User: The target is a putative acyltransferase from the Terrabacteria group, and the binder is an antibody Fv.

Target: MMIRPARVEDIPKMCNLMFQLTQHEISHRDMENRLNFVNESPFDFLYVCEEKSNIVGVLGFRIRENIEEVSKYGEISVIVVDLENRGKGIGRYLMNYAEQLAKEHGCVGTWLVSGFGREEEAHKFYKQLGYEITGYRFVKRN

Starting Fv: VH: QITLKESGPTLVKPTQTLTLTCTVSGFSLTDYGVNWIRQPPGKALEWLGVILIKGTKNYNAAFMSRLTITKDNSKNQVVLTMNNMDPVDTATYYCARSDGAIALSPIAYWGQGTLVTVSS VL: DIQMTQSPSSLSASVGDRVTITCKASQDINNELAWYQQKPGKAPKLLIYDASSRYTGVPDRFSGSGYGTDFTFTISSLQPEDIATYFCQQYNNLPLTFGQGTKLEIK

The predicted pose of the binder on its target:
Amino acid sequence: MMIRPARVEDIPKMCNLMFQLTQHEISHRDMENRLNFVNESPFDFLYVCEEKSNIVGVLGFRIRENIEEVSKYGEISVIVVDLENRGKGIGRYLMNYAEQLAKEHGCVGTWLVSGFGREEEAHKFYKQLGYEITGYRFVKRN
Amino acid sequence: QITLKESGPTLVKPTQTLTLTCTVSGFSLTDYGVNWIRQPPGKALEWLGVILIKGTKNYNAAFMSRLTITKDNSKNQVVLTMNNMDPVDTATYYCARSDGAIALSPIAYWGQGTLVTVSS
Amino acid sequence: DIQMTQSPSSLSASVGDRVTITCKASQDINNELAWYQQKPGKAPKLLIYDASSRYTGVPDRFSGSGYGTDFTFTISSLQPEDIATYFCQQYNNLPLTFGQGTKLEIK
Repeated sequence: MMIRPARVEDIPKMCNLMFQLTQHEISHRDMENRLNFVNESPFDFLYVCEEKSNIVGVLGFRIRENIEEVSKYGEISVIVVDLENRGKGIGRYLMNYAEQLAKEHGCVGTWLVSGFGREEEAHKFYKQLGYEITGYRFVKRN
Repeated sequence: QITLKESGPTLVKPTQTLTLTCTVSGFSLTDYGVNWIRQPPGKALEWLGVILIKGTKNYNAAFMSRLTITKDNSKNQVVLTMNNMDPVDTATYYCARSDGAIALSPIAYWGQGTLVTVSS
Repeated sequence: DIQMTQSPSSLSASVGDRVTITCKASQDINNELAWYQQKPGKAPKLLIYDASSRYTGVPDRFSGSGYGTDFTFTISSLQPEDIATYFCQQYNNLPLTFGQGTKLEIK
């Protein structure tokens, strides 16, 4: 089992995993545009977890520089484990990798936003990894 | 095949600046970071620093004031610059790539190393 | 910085012997520890990663164990080609740090 940067050939499986995560389809062309954005950004990373040449997970990571103090956080912007590969510790493996990325980039910690749809499962998972709830995200759509 | 090769001077006088070039093959510098590590004769390995895939550099605090690591992705080159060399800096210098895409991982791919002697 | 202390600093053993080397970290590093073999004039060769996993192509006689701060490297039956210096290395946090090494000789 290996985590590596996402590649163009991973796009079909990444689109499938994004659908599992969001229940919304994303086209191959739109995913390619996201990959190109990530590749050009100094602050955005996109990884896949590969097991026996099969993509079983996706990790998006972002370095967030703070304005209010001299520090930065690592944001886990996307995390998804393929439904057929759940229960193998892949989620914990991806979280550990993101935390190591944060350390390497001088981040003071790692944070993420978890939606309400799977609140009990997701919150239990993150709390077991040592994450604390520290605030609310407010959204206004256009 | 994954290879790394160090090149540069093997003899440097005290106070001079050392410049070493690591030329890599078989992988992209946009996918993997490269470490610089040295070994004084008969002593433990010392990690000097790393340059990561997006260009972020982490230096060992003990060397940070005189150490610069840069890279050119298109030339497959990573360059170590170390100012104000002293005889205690005599060591074999290696460039090395982690087995994973991050620096916090085991190091499976090493260059052959180049011995740099610092003396009058 | 996380300090890695190896024991013993040198070791002499006969072909066929079981050899054990220990490494202690100054703080908890989980399983994020590697073992290397280095022969004179050569770069280190990765043998063990994640405390207990053998790297590709490494013979079965090499093994590792441990978690947290105390780690053990074992050669189950020493061979003549195993004459080398052996190092542990942590990758839990930067800077990466190495043990001082154990020089292994054949009697």

Where is the site?

Reply: It spans the target helix bearing Y97, Q100, L101, K103, E104 and H105, the stretch from V38 to Y47, and the strand around P5. Numbering is sequential along each chain, and antibody residues are marked heavy-chain or light-chain. Every structure and binding outcome here comes from prediction, not measurement.

User: What do you expect heavy-chain I53S with light-chain L94F to do to binding?

Reply: The pair is predicted to strengthen it and becomes the parent, the best design so far. In CDR-H2, serine keeps little of isoleucine's contact with target F45, while in CDR-L3, phenylalanine rests against target E104, which leucine only grazes. Heavy-chain L104 loses contact with target Q100. Neither substitution can be credited alone.

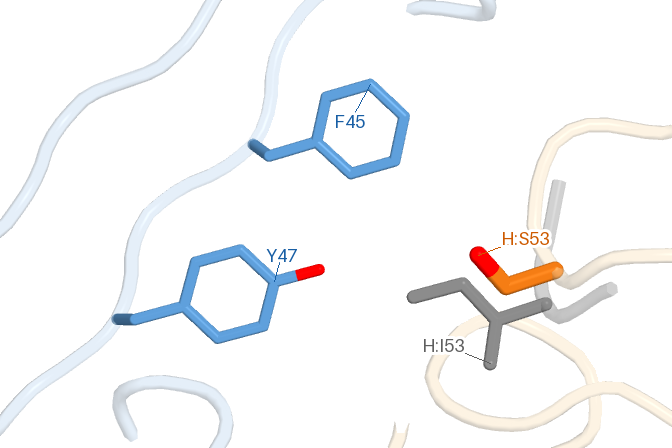
Heavy-chain I53S is shown near target F45 and Y47, with the old side chain gray, the new one orange and target residues blue. Here and below, any dashes link polar atoms that lie close in one sampled model; a bond that most other predictions lack is treated as absent in the text.

User: Which binds more tightly, heavy-chain D99L or the parent?

Reply: Neither; they are predicted to be equivalent, so the parent stays. This CDR-H3 position makes no lasting target contact with either side chain.

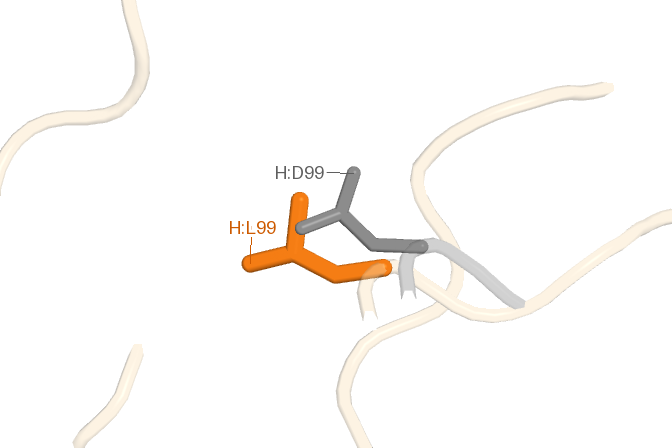
Heavy-chain D99L is shown with no target residue close enough to draw.

User: True or false: light-chain N92D costs some binding.

Reply: False; predicted binding is retained. This CDR-L3 residue keeps its backbone hydrogen bond to target K103 and adds a salt bridge to it. The cost of shedding water may offset that attraction, and the parent stays.

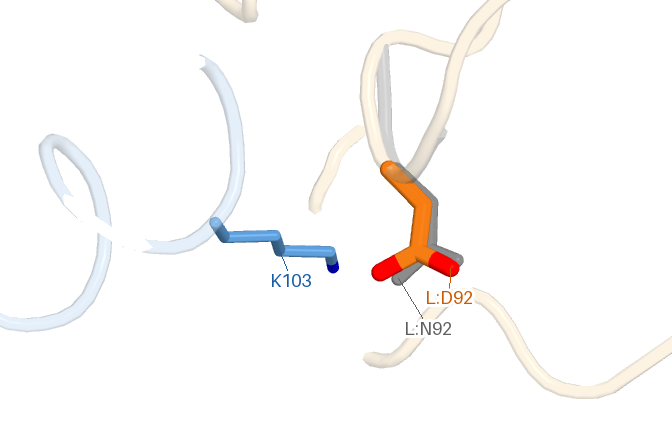
Light-chain N92D is shown beside target K103.

User: Does light-chain E32Y give better affinity than the parent has?

Reply: No, predicted affinity is about equal, so it is not adopted. In CDR-L1, a hydrogen bond to target Q100 gives way to packing against the same residue, apparently an even trade.

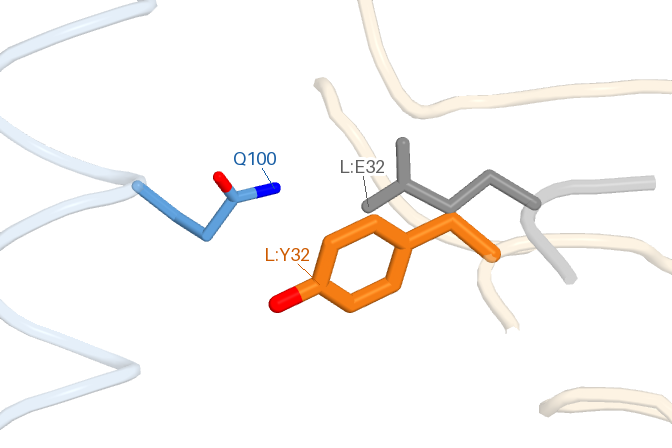
Light-chain E32Y is shown beside target Q100.

User: What should heavy-chain I102D do to binding?

Reply: It is expected to weaken it. This CDR-H3 isoleucine nestles among target Y97, Q100, L101 and E104. Aspartate gives up that packing and brings a negative charge near E104. New contacts from heavy-chain A101 to target Y47 and Y97 apparently cannot compensate.

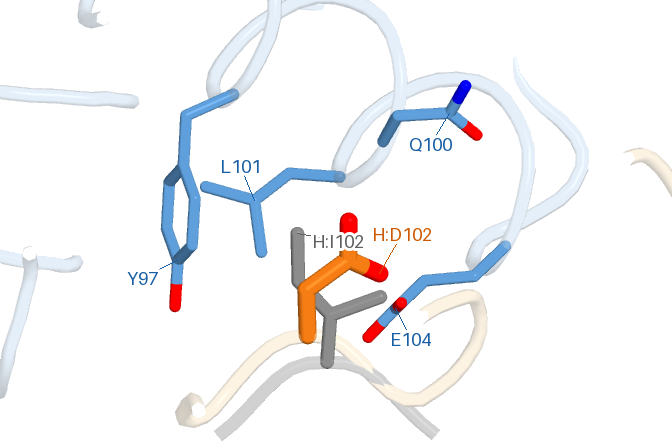
Heavy-chain I102D is shown with target Y97, Q100, L101 and E104.

User: Between heavy-chain L104D and the parent, which binds more tightly?

Reply: The parent, by prediction. This CDR-H3 leucine lies against target K103 and E104, with a backbone hydrogen bond to E104. Aspartate exchanges all that for contact with target Q100, and its charge probably suits the neighboring glutamate poorly.

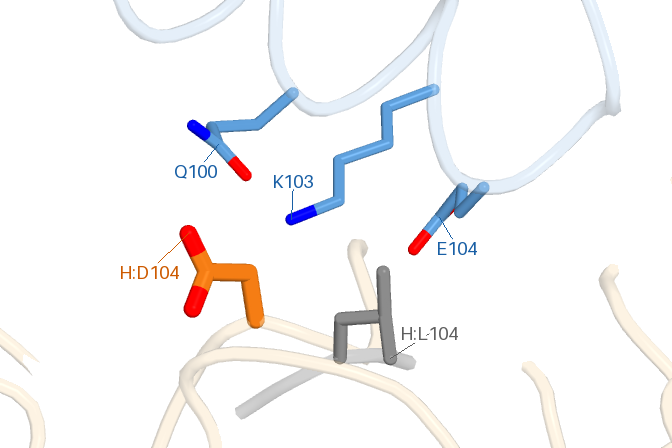
Heavy-chain L104D is shown with target Q100, K103 and E104.

User: True or false: heavy-chain N58K/I102T sacrifices some binding.

Reply: True, predicted binding falls. In CDR-H2, lysine loses asparagine's hydrogen bond to the target E104 backbone. The smaller threonine no longer reaches target Q100, and heavy-chain L104 loses its backbone bond to target E104. Either substitution, or both, could be responsible.

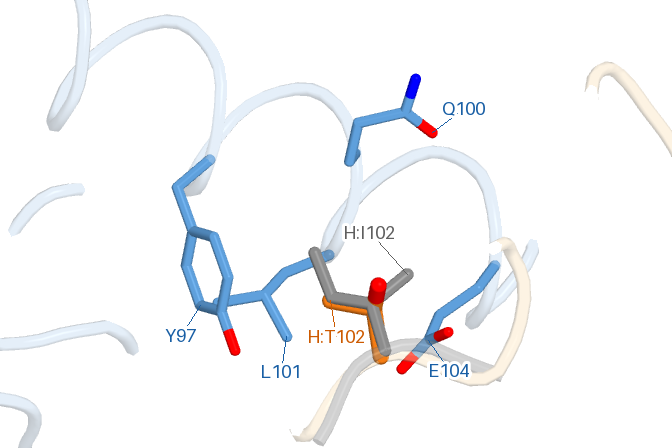
Heavy-chain I102T is shown with target Y97, Q100, L101 and E104.

User: Does heavy-chain L104K improve affinity?

Reply: No, predicted affinity is poorer. Lysine keeps the contacts with target E104 but loses K103, perhaps through charge repulsion. Light-chain N92 also loses its backbone bond to target K103, and light-chain F94 its packing against target E104.

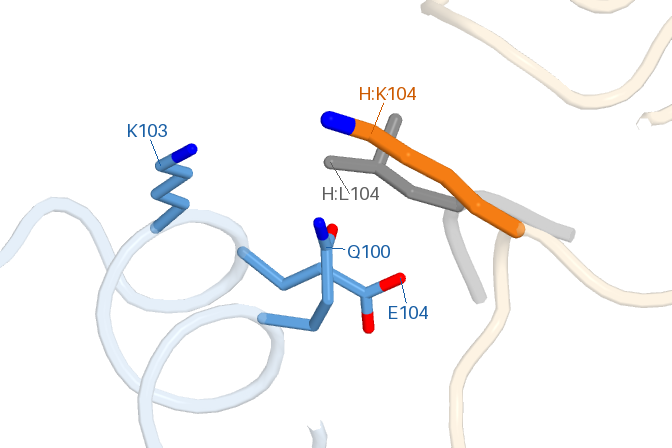
Heavy-chain L104K is shown with target Q100, K103 and E104.

User: What do you expect from heavy-chain L104R with light-chain F94M?

Reply: Weaker binding is predicted. Arginine hydrogen-bonds to target Q100 but gives up leucine's packing against K103 and E104, while methionine only skims E104. Light-chain N92 again loses its backbone bond to target K103. This fits a preference for leucine over charged residues, though the trial cannot separate the substitutions.

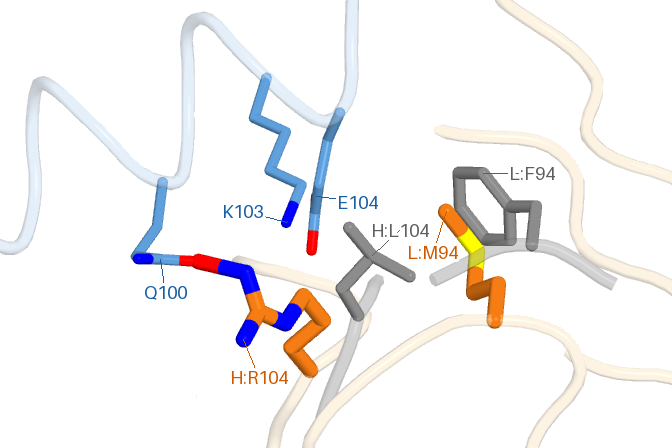
Heavy-chain L104R and light-chain F94M are shown with target Q100, K103 and E104.

User: Compare light-chain N30S with the parent: which binds more tightly?

Reply: Neither; the predictions look equivalent, and the parent stays. Both asparagine and serine lack a stable target contact at this CDR-L1 position.

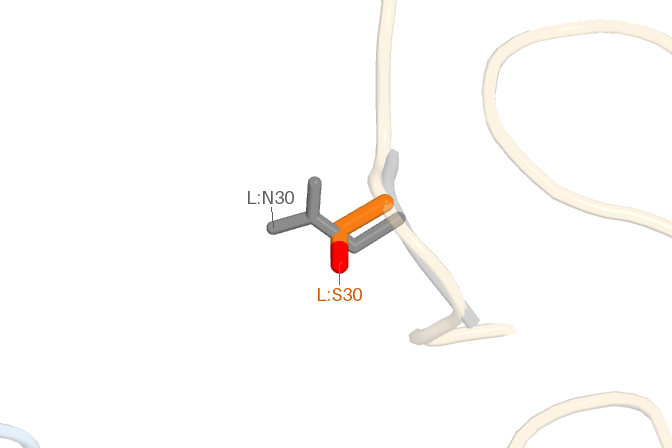
Light-chain N30S is shown with no target residue close enough to draw.

User: True or false: heavy-chain D31V with light-chain E32H costs binding.

Reply: True, a loss is predicted. In CDR-H1, valine meets target P5 as aspartate does, while histidine replaces glutamate's hydrogen bond to target Q100 with a glancing contact. That lost bond is a plausible cause, but neither substitution is isolated.

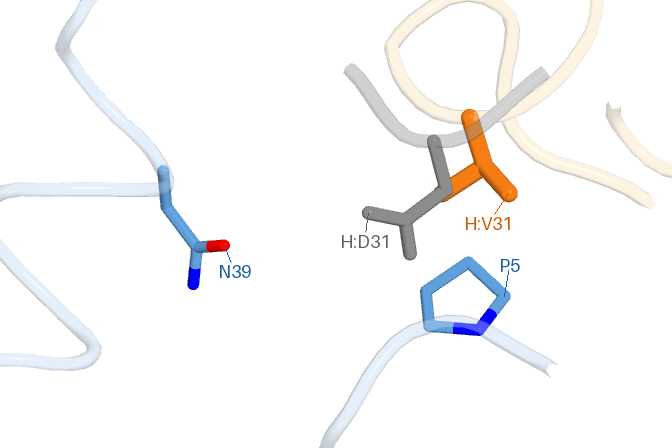
Heavy-chain D31V is shown with target P5 and N39.

User: Does heavy-chain L52N give better affinity?

Reply: No, computed affinity is poorer. This CDR-H2 leucine sits against target E104 and H105, and asparagine hydrogen-bonds to both instead. Light-chain E32 gains a bond to target N96, but heavy-chain I102 and L104 lose their hold on target E104. Leucine's nonpolar bulk may help seat CDR-H3.

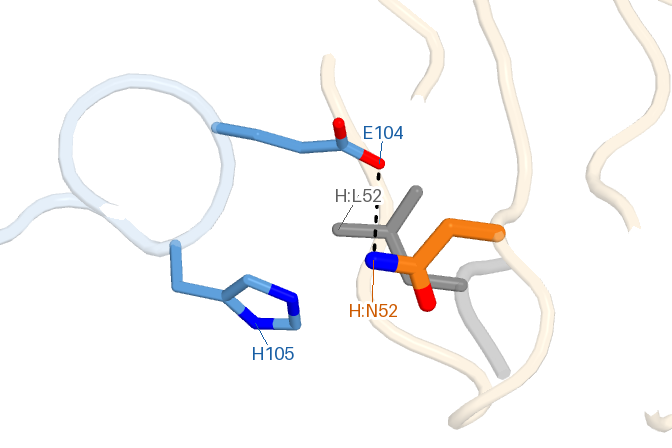
Heavy-chain L52N is shown with target E104 and H105.

User: What, if anything, should heavy-chain T56V with light-chain N92D do to binding?

Reply: Probably nothing, according to the prediction, so the parent stays. In CDR-H2, valine meets target H105 more fully than threonine does. Aspartate again forms a salt bridge with target K103, which light-chain N93 now also touches. The added contacts do not explain the unchanged outcome.

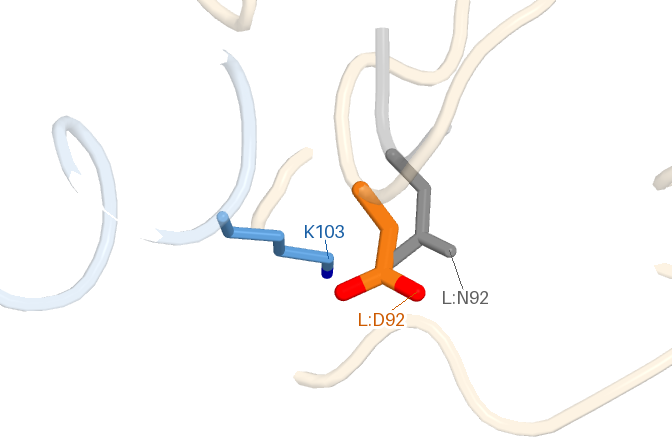
Light-chain N92D is shown beside target K103.

User: Which binds more tightly, heavy-chain G100L or the parent?

Reply: The variant is predicted to, and it becomes the parent. Glycine makes no lasting target contact from this CDR-H3 position, whereas leucine reaches target M2 and Y97, probably burying more nonpolar surface.

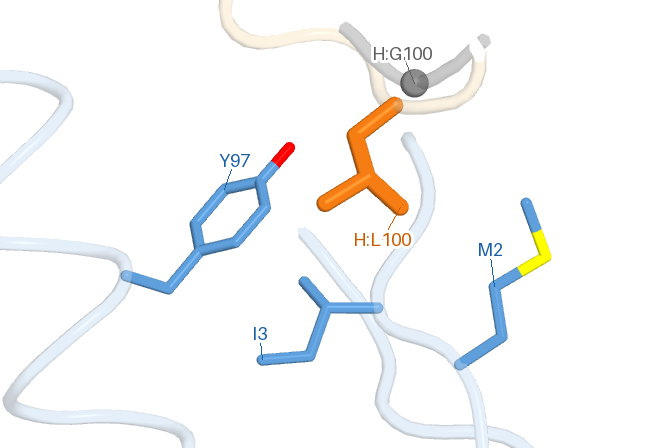
Heavy-chain G100L is shown with target M2, I3 and Y97.

User: True or false: light-chain E32Y costs this parent some binding.

Reply: False; it gains predicted binding and is carried forward. Tyrosine again replaces the hydrogen bond to target Q100 with packing. Now heavy-chain L104 also leans against that glutamine, and both it and light-chain Y91 make backbone hydrogen bonds there. Only heavy-chain G100L distinguishes this from the earlier, neutral trial, so the benefit seems to depend on that leucine.

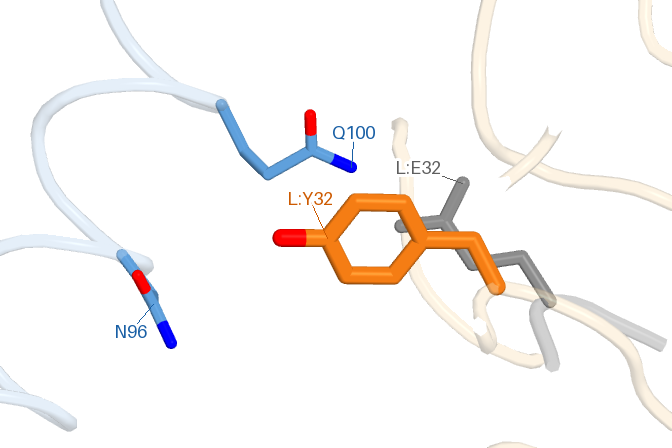
Light-chain E32Y is shown with target N96 and Q100.

User: Does heavy-chain S53D/I102R improve affinity?

Reply: No, predicted affinity is far poorer. Aspartate, like serine, only brushes the target around F45. Arginine retains isoleucine's neighbors and adds a backbone hydrogen bond to target Y97, but heavy-chain T56 loses its packing against target H105, and heavy-chain L104 its bond to target Q100. A bulky charged group may unsettle the fit, although the aspartate could contribute.

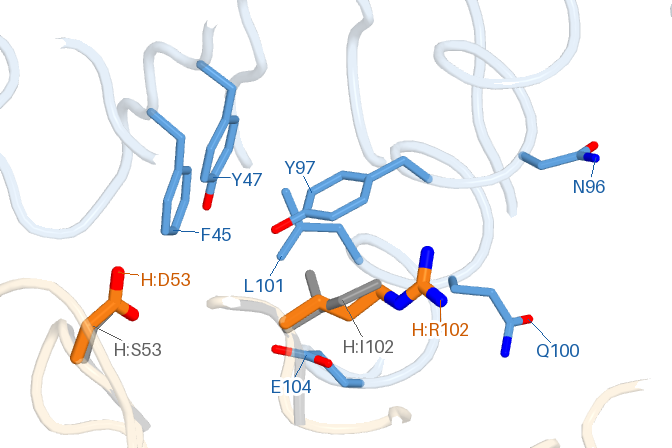
Heavy-chain S53D/I102R is shown with target residues including F45, Y47, Y97, Q100, L101 and E104.

User: What do you expect heavy-chain A101T to do?

Reply: It is predicted to weaken binding greatly. Threonine keeps alanine's contact with target P5 and adds a hydrogen bond to Y97. However, heavy-chain L100 loses target Y97, and heavy-chain L104 loses its bond and packing with target Q100. The branched side chain may crowd CDR-H3 out of position.

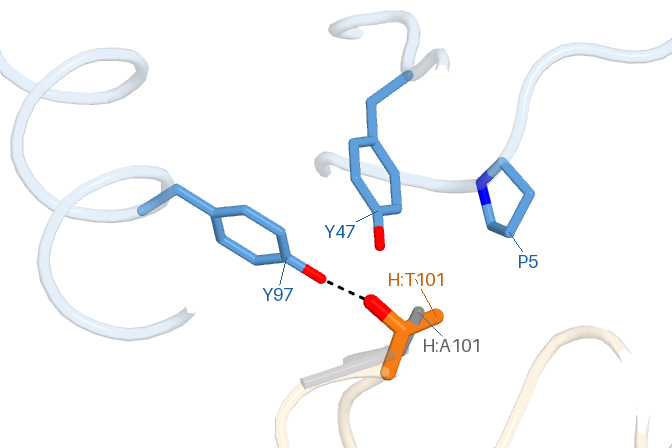
Heavy-chain A101T is shown with target P5, Y47 and Y97.

User: Which design is best overall?

Reply: The one carrying heavy-chain I53S/G100L and light-chain E32Y/L94F. It is predicted to bind far better than the start, with a confidently modelled interface.

Final Fv: VH: QITLKESGPTLVKPTQTLTLTCTVSGFSLTDYGVNWIRQPPGKALEWLGVILSKGTKNYNAAFMSRLTITKDNSKNQVVLTMNNMDPVDTATYYCARSDLAIALSPIAYWGQGTLVTVSS VL: DIQMTQSPSSLSASVGDRVTITCKASQDINNYLAWYQQKPGKAPKLLIYDASSRYTGVPDRFSGSGYGTDFTFTISSLQPEDIATYFCQQYNNFPLTFGQGTKLEIK

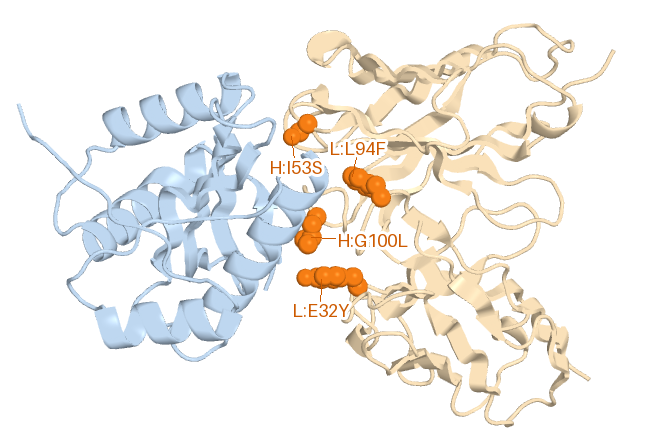
The final complex is shown with the target pale blue, the binder pale orange and the substituted side chains as orange spheres.

User: What does this target want from a binder?

Reply: The predictions favor nonpolar side chains along the target helix: heavy-chain L100 against target M2 and Y97, heavy-chain I102 among target Y97, Q100, L101 and E104, heavy-chain L104 across target Q100, K103 and E104, and heavy-chain L52 beside target E104 and H105. They also favor a small alanine at heavy-chain 101 and, with heavy-chain L100 present, tyrosine at light-chain 32. Light-chain F94 adds an aromatic contact with target E104, though its separate value is unknown.

Hydrogen bonds surround this core, from heavy-chain K54 to the backbone of target V38, S41 and D44, from heavy-chain N58 and the CDR-H3 backbone to target E104, and from light-chain Y91 and N92 to target Q100 and K103, respectively.

The predictions argue against charge at heavy-chain 102 or 104, asparagine at heavy-chain 52 and threonine at heavy-chain 101. They favor preserving the core's packing over adding a hydrogen bond that disturbs it.